# Mutating a nanobody against a helix-turn-helix domain-containing protein

The target is a helix-turn-helix domain-containing protein, with the sequence: MYKPPSKNLLRAARVALGFDQQKLADLSGLSVRTVYRVEKGDALLESVLEIQKALEREGIEFVDETDSKGSGIRLPKEADATHKK

The starting nanobody, numbered sequentially rather than by an antibody scheme, is: QVQLQESGGGLVQPGGSLRLSCAASGSISNIYLMGWYRQTPGNQRELVATIFSDGSKKYADSLKGRFTISRENAENTVYLQMNSLKPEDTAIYYCKYLVRRGRLTFDDYWGQGTQVTVSS

This is the structural model for those sequences.
Amino acid sequence: MYKPPSKNLLRAARVALGFDQQKLADLSGLSVRTVYRVEKGDALLESVLEIQKALEREGIEFVDETDSKGSGIRLPKEADATHKK
Amino acid sequence: QVQLQESGGGLVQPGGSLRLSCAASGSISNIYLMGWYRQTPGNQRELVATIFSDGSKKYADSLKGRFTISRENAENTVYLQMNSLKPEDTAIYYCKYLVRRGRLTFDDYWGQGTQVTVSS
């Protein structure tokens, strides 16, 4: 059974990368309204998958649950704050 | 400083076609995507189409089938072919380049806009 990342994991990943919803929309080739709907749990699976792919392209790894831990995210390695420009 | 300039807008009858182009005034490296947006008075800019550096394309759902985005490899020029134009396509059309500057940092470049008017 396929299970995309939850809306909360997708939002956490975006925030952890320092992106606002508009930037994630830009990187995904989606409207900002679509990003909003994905994060509210209100969007089609196709949109959820596009957001997931965009976050993965920027270095997020979505990890499945284990026997002892729920699902989660791993962040890309960061160099320093100058990359926020 | 690089600037983007759209061209190809104008007045056209319903059912007609226009081809918009967008060119940069200088060299831009590390372009991750180029796109087209449009705006009507009193509304926010809406996404029309995007082309990624790998050549993949995405379109707003409501516009699929009538508009085609493409790029010219040598000049980093982006085009929007608009067919079967309808009065509701009347808007100012803007191009946008998204340029990667670091791992997680990007610059947005916007054009000045070109008017497309579809009326009989």
């Amino acid at each position: 059974m396929y299970k995309p990342p939850s809306k909360n994991l997708l939002r956490a990943a975006r925030v952890a990368l320092g992106f606002d919803q508009q930037k994630l929309a830009d990187l995904s080739g989606l409207s900002v309204r679509t990003v909003y709907r994905v994060e509210k749990g209100d969007a089609l699976l196709e949109s959820v998958l596009e957001i997931q792919k965009a976050l993965e392209r920027e270095g997020i790894e979505f990890v499945d649950e284990t026997d002892s831990k729920g699902s989660g995210i791993r962040l890309p390695k960061e160099a320093d704050a100058t990359h926020k420009k | 400083q690089v600037q983007l300039q759209e061209s190809g807008g104008g007045l056209v009858q319903p059912g007609g076609s226009l081809r918009l182009s967008c060119a940069a005034s200088g060299s831009i490296s590390n372009i991750y995507l180029m796109g087209w947006y449009r705006q009507t008075p009193g509304n926010q800019r809406e996404l029309v189409a995007t082309i990624f550096s790998d050549g993949s394309k995405k379109y707003a759902d409501s516009l699929k089938g009538r508009f085609t985005i493409s790029r010219e490899n040598a000049e980093n020029t982006v085009y929007l072919q608009m067919n079967s134009l309808k009065p509701e396509d009347t808007a100012i059309y803007y191009c946008k380049y998204l340029v990667r500057r670091g791992r997680l940092t990007f610059d947005d470049y916007w054009g000045q806009g070109t008017q497309v008017t579809v009326s009989s």

However plausible they appear, the structures and binding effects described here are computed predictions, not measurements.

## 1. Mutant D108S

The starting design is the first baseline. Its CDR3 residue D108 forms a salt bridge with target K23, while lying near the like charge of target D26. Our model estimates that D108S diminishes binding. The mutant cannot be placed reliably on the target, so the cause is uncertain, although serine would give up the attraction along with the repulsion.

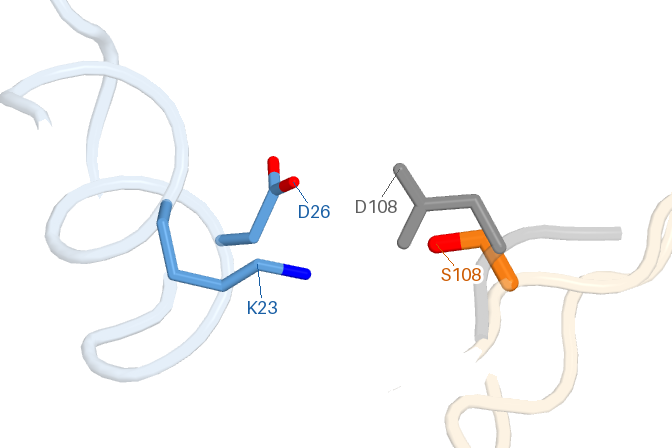
D108S is shown near target K23 and D26, with the old side chain in gray, the new one in orange and target residues in blue. Throughout, dashed lines are the polar contacts of just the one model drawn; only those that persist from model to model count as bonds in the text.

## 2. Mutant S56H

Binder S56, in CDR2, has no lasting contact with the target. The predicted effect of S56H, judged against the baseline, is roughly neutral. Histidine only grazes target E50 and K53, apparently too lightly to matter, and the mutation is set aside.

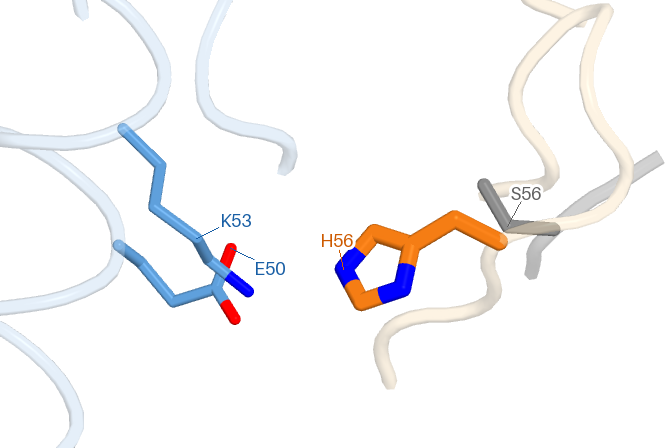
S56H is shown beside target E50 and K53.

## 3. Mutant T105S

In CDR3, T105 rests against target H83 and K85 and hydrogen-bonds to the K85 backbone. Predicted binding after T105S is about the same. Serine lets go of the target's tail, and binder D108 loses its salt bridge, while binder F52, K58 and L98 pick up target R57, E46 and D26, respectively. Gains may offset losses, or the tail may contribute little. The baseline stands.

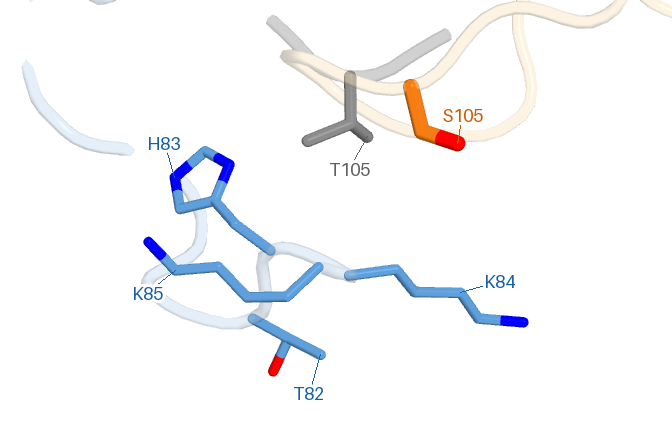
T105S is shown with target residues T82 to K85.

## 4. Mutant K58F/L104I/F106Y

Binder K58, in CDR2, lies against target G29 and pairs with E50. In CDR3, L104 contacts target L17 and F19, and F106 contacts F19 and L27. The predicted affinity conferred by K58F, L104I and F106Y together trails that of the baseline. No dependable binding mode emerges. Removing a charge, moving a branch point and adding a hydroxyl near nonpolar residues could each matter, but their effects cannot be separated.

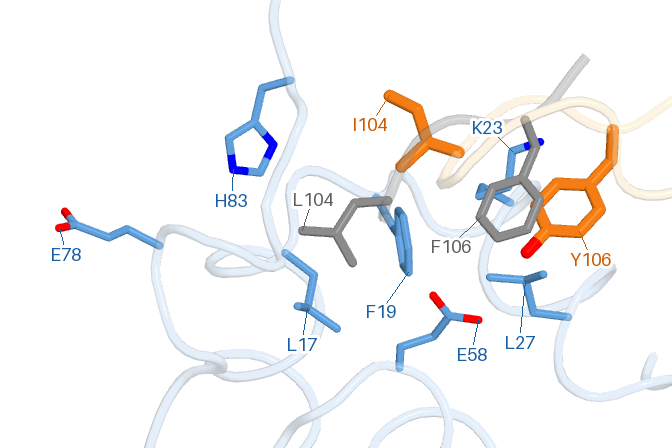
L104I and F106Y are shown with target residues including L17, F19, K23 and L27.

## 5. Mutant K58T

Here binder K58 alone is replaced, removing its salt bridge to target E50 beside G29. Our model estimates that K58T boosts binding. Threonine hydrogen-bonds to the G29 backbone and sits against G29 and E50. Binder T50 and F52 gain contact with target G29 and R57, respectively, although D108 loses target K23. Glycine leaves its backbone accessible, and a short polar side chain probably exploits this better than a long lysine. This mutant becomes the baseline.

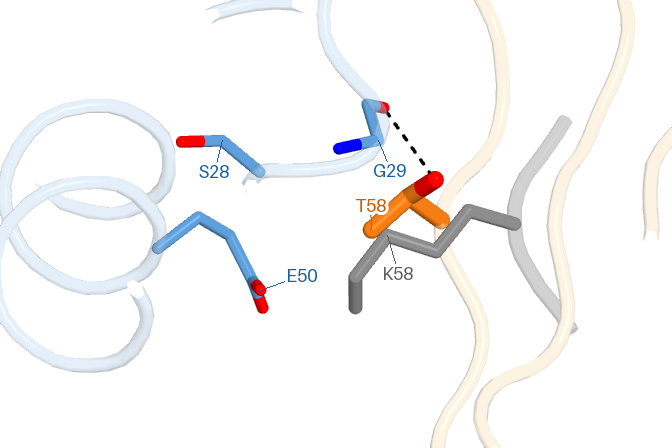
K58T is shown against target S28, G29 and E50.

## 6. Mutant F52Y

The CDR2 ring of F52 lies across target L27, S28 and R57. Relative to the baseline, the predicted effect of F52Y is a reduction in binding. Yet tyrosine hydrogen-bonds to R57 and to the backbone of L27, S28 and G29, and binder Y32 gains a bond to target E58. These bonds may not repay the cost of stripping water from the hydroxyl and losing the nonpolar fit against L27.

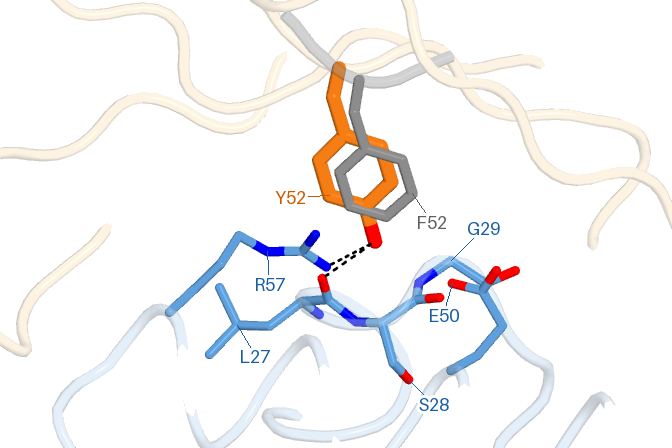
F52Y is shown among target L27, S28, G29, E50 and R57.

## 7. Mutant F52W

The same phenylalanine, seated on target L27, S28 and R57, now becomes tryptophan. Predicted binding after F52W is much weaker, and the model finds no convincing arrangement of the complex. Together with F52Y, this suggests a site with little room beyond a plain phenyl ring.

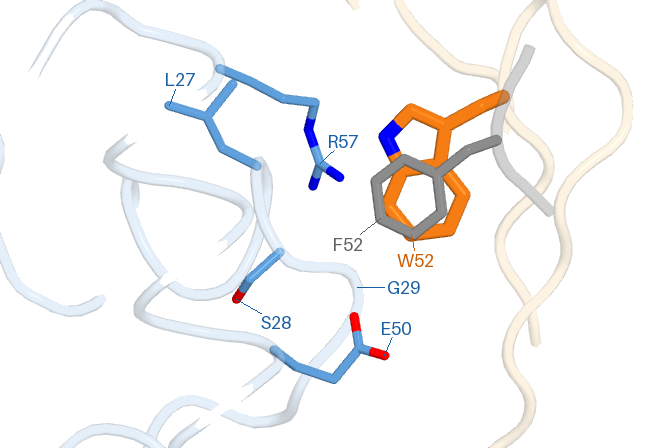
F52W is shown with target L27, S28, G29, E50 and R57.

## 8. Mutant R103K

In the current baseline, CDR3 residue R103 only brushes target E58, P76 and T82. The predicted affinity conferred by R103K exceeds that of the baseline. Lysine keeps the positive charge near target E58 and E78, but its contacts are equally faint and do not explain the gain. R103K is carried forward.

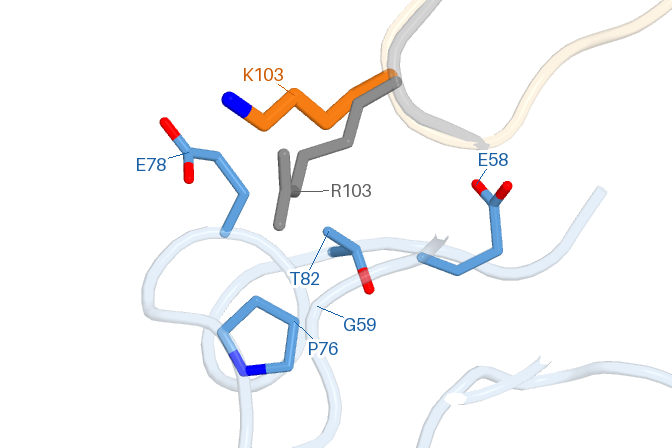
R103K is shown near target E58, P76, E78 and T82.

## 9. Mutant Y32R/L33G/K103Y

In CDR1, Y32 rests on target L27 and R57, hydrogen-bonding to R57 and the L27 backbone. Binder L33 skims target D26 and L27, while K103 skims E58 and E78. Our model estimates that Y32R, L33G and K103Y together greatly diminish binding. The nanobody shifts: R32 pairs with target E58, G33 holds no stable contact, and Y103 meets target E78 and A81. Losing the Y32 ring is a plausible cause, but no mutation is isolated.

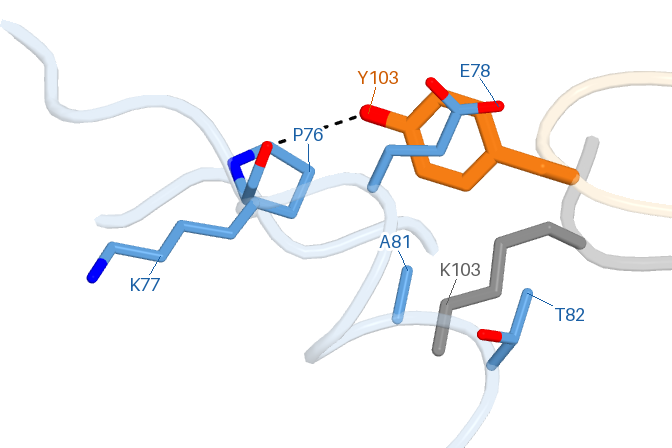
K103Y is shown with target P76, K77, E78, A81 and T82.

## 10. Mutant R100S

Binder R100, in CDR3, forms a salt bridge with target E58. The predicted effect of R100S, judged against the baseline, is a large reduction in binding. The mutant has no well-defined position on the target. Serine lacks both the reach and the charge of arginine, so this ion pair probably helps anchor the loop.

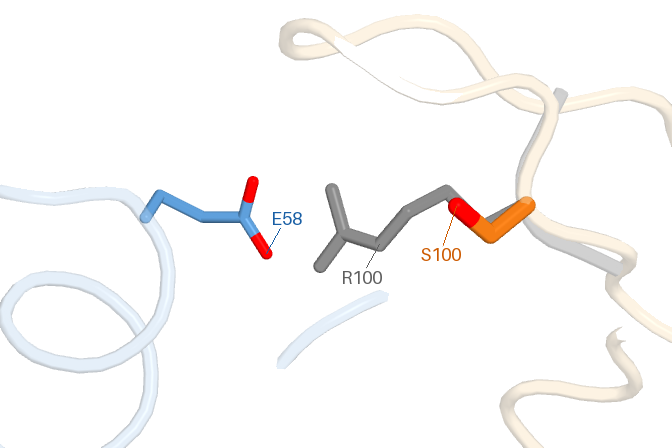
R100S is shown opposite target E58.

## 11. Mutant Y32K/L33Y/F52M

Binder Y32 and F52 both contact target L27 and R57, while L33 lies lightly against D26 and L27. Predicted binding after Y32K, L33Y and F52M is far weaker. In a shifted complex, K32 finds no lasting partner, Y33 rests on target D26, and M52 retains only target L27. Removing both rings from R57 may be responsible, although the individual contributions are unknown.

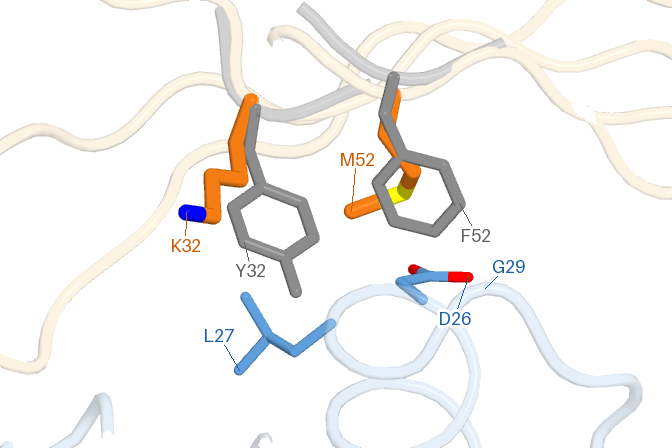
Y32K and F52M are shown near target D26, L27 and G29, with the old binder overlaid on the new pose.

## 12. Mutant T50R

The small CDR2 residue T50 sits against target G29. The predicted affinity conferred by T50R falls far below that of the baseline. Arginine forms a salt bridge with target D26 and hydrogen-bonds to the backbone of A25, G29 and L30. However, the nanobody moves, pulling Y32 off target R57 and F52 off target S28. The long side chain seems to win its own contacts at the expense of the surrounding fit.

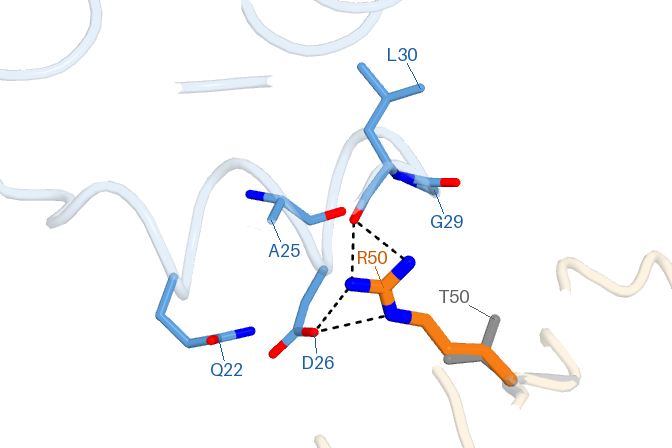
T50R is shown with target A25, D26, G29 and L30, with the old binder overlaid on the new pose.

## 13. Mutant Y32L

Binder Y32, which both contacts and hydrogen-bonds to target L27 and R57, is now changed alone. Our model estimates that Y32L sharply diminishes binding. Leucine makes only glancing contact with target L27 and E58, and new contacts from binder L33, L47 and L98 do not compensate. Hydrophobicity alone appears insufficient where tyrosine supplies a flat ring and a hydroxyl, consistent with both combined mutants that replace Y32.

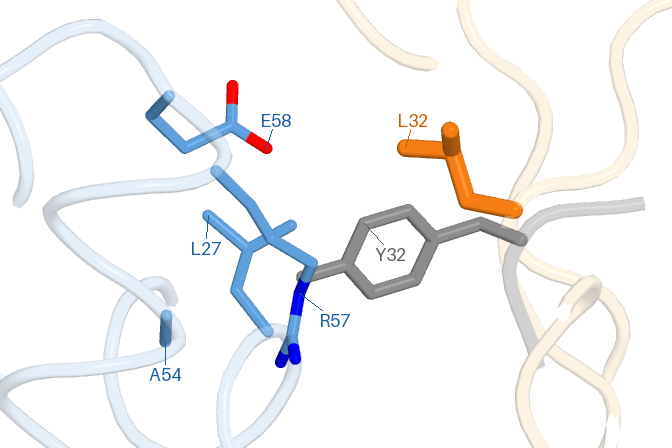
Y32L is shown among target L27, A54, R57 and E58.

## 14. Mutant S56H

Binder S56 still has no persistent partner, but the baseline now carries K58T and R103K. The predicted effect of S56H in this background is an improvement. Histidine now settles against target E50 and hydrogen-bonds to it. One explanation for the earlier neutral result is that binder K58 then occupied E50, which threonine leaves available. S56H joins the baseline.

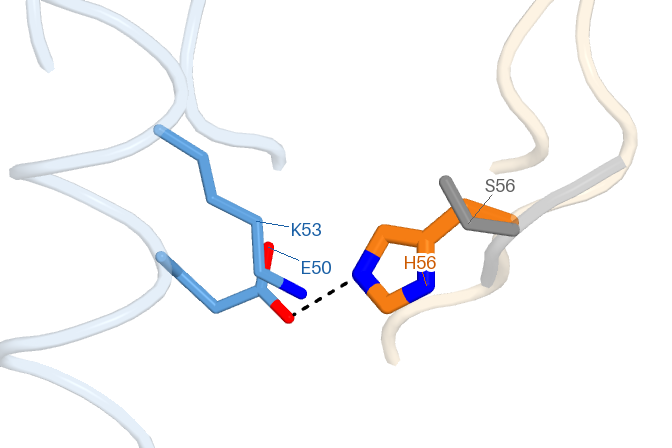
S56H is shown alongside target E50 and K53.

## 15. Mutant L33N/S53N/K103R

Binder L33 grazes target D26, L27 and G29, S53 in CDR2 has no stable contact, and K103 now forms a salt bridge with target E78. Predicted binding after L33N, S53N and K103R is stronger. N33 hydrogen-bonds to the backbone of target D26, while N53 remains unengaged. R103 bonds to the backbone of target L17 and lies against E78 and A79. Binder Y32 trades its bond to target L27 for one to E58. The new backbone bonds may help, but credit belongs to the set, which is carried forward whole.

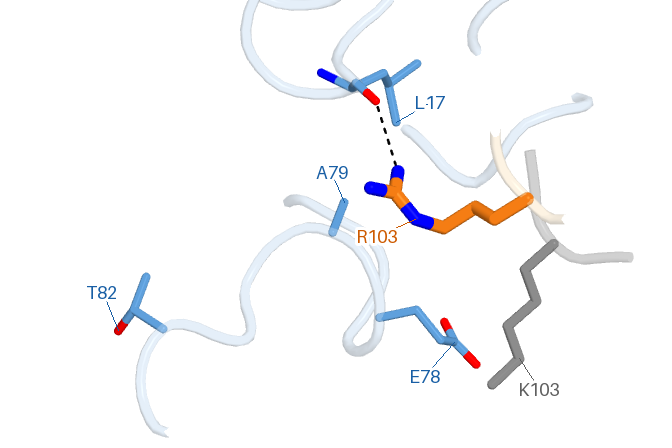
K103R is shown with target L17, E78, A79 and T82.

## 16. Mutant L98Y

In CDR3, L98 leans on target D26. The predicted affinity conferred by L98Y roughly equals that of the baseline. Tyrosine extends the contact to target L27, and the backbone of binder L104 gains a hydrogen bond to target K23. The position apparently accommodates a ring without benefiting from it, and leucine stays.

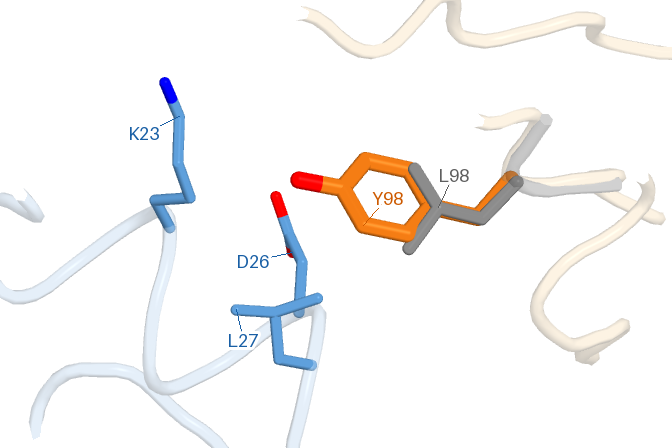
L98Y is shown near target K23, D26 and L27.

## The resulting design and the target's preferences

The best design is mutant 15, which differs from the start by L33N, S53N, S56H and K58T. It is predicted to bind far better, through a confidently modelled interface.

Its sequence is: QVQLQESGGGLVQPGGSLRLSCAASGSISNIYNMGWYRQTPGNQRELVATIFNDGHKTYADSLKGRFTISRENAENTVYLQMNSLKPEDTAIYYCKYLVRRGRLTFDDYWGQGTQVTVSS

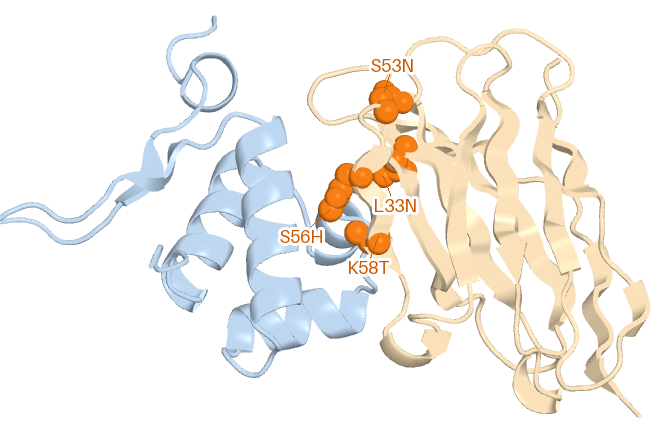
The final complex is shown with the target in pale blue, the binder in pale orange and side chains that differ from the start as orange spheres.

The predictions favor an aromatic pair over target L27 and R57: tyrosine at binder position 32 and phenylalanine at 52. They also favor arginine at 100, opposite target E58. Along the target's G29 loop, the small threonines at 50 and 58 are preferred, and with T58 present, histidine at 56 can reach target E50 and K53.

Around this core, binder N33 and K96 engage target D26, K64 pairs with target E46, and L104 and F106 cover target F19 and L27, respectively, although none is tested alone. Position 103 is positively charged in every improved design, whereas 98 and 105 tolerate the substitutions tried.

The predictions argue against enlarging F52, replacing Y32, putting arginine at 50, or reducing R100 to serine. D108S is also unfavorable in the starting design, though that residue's salt bridge later proves dispensable. On this surface, added polar contacts appear to help only when they preserve the existing fit.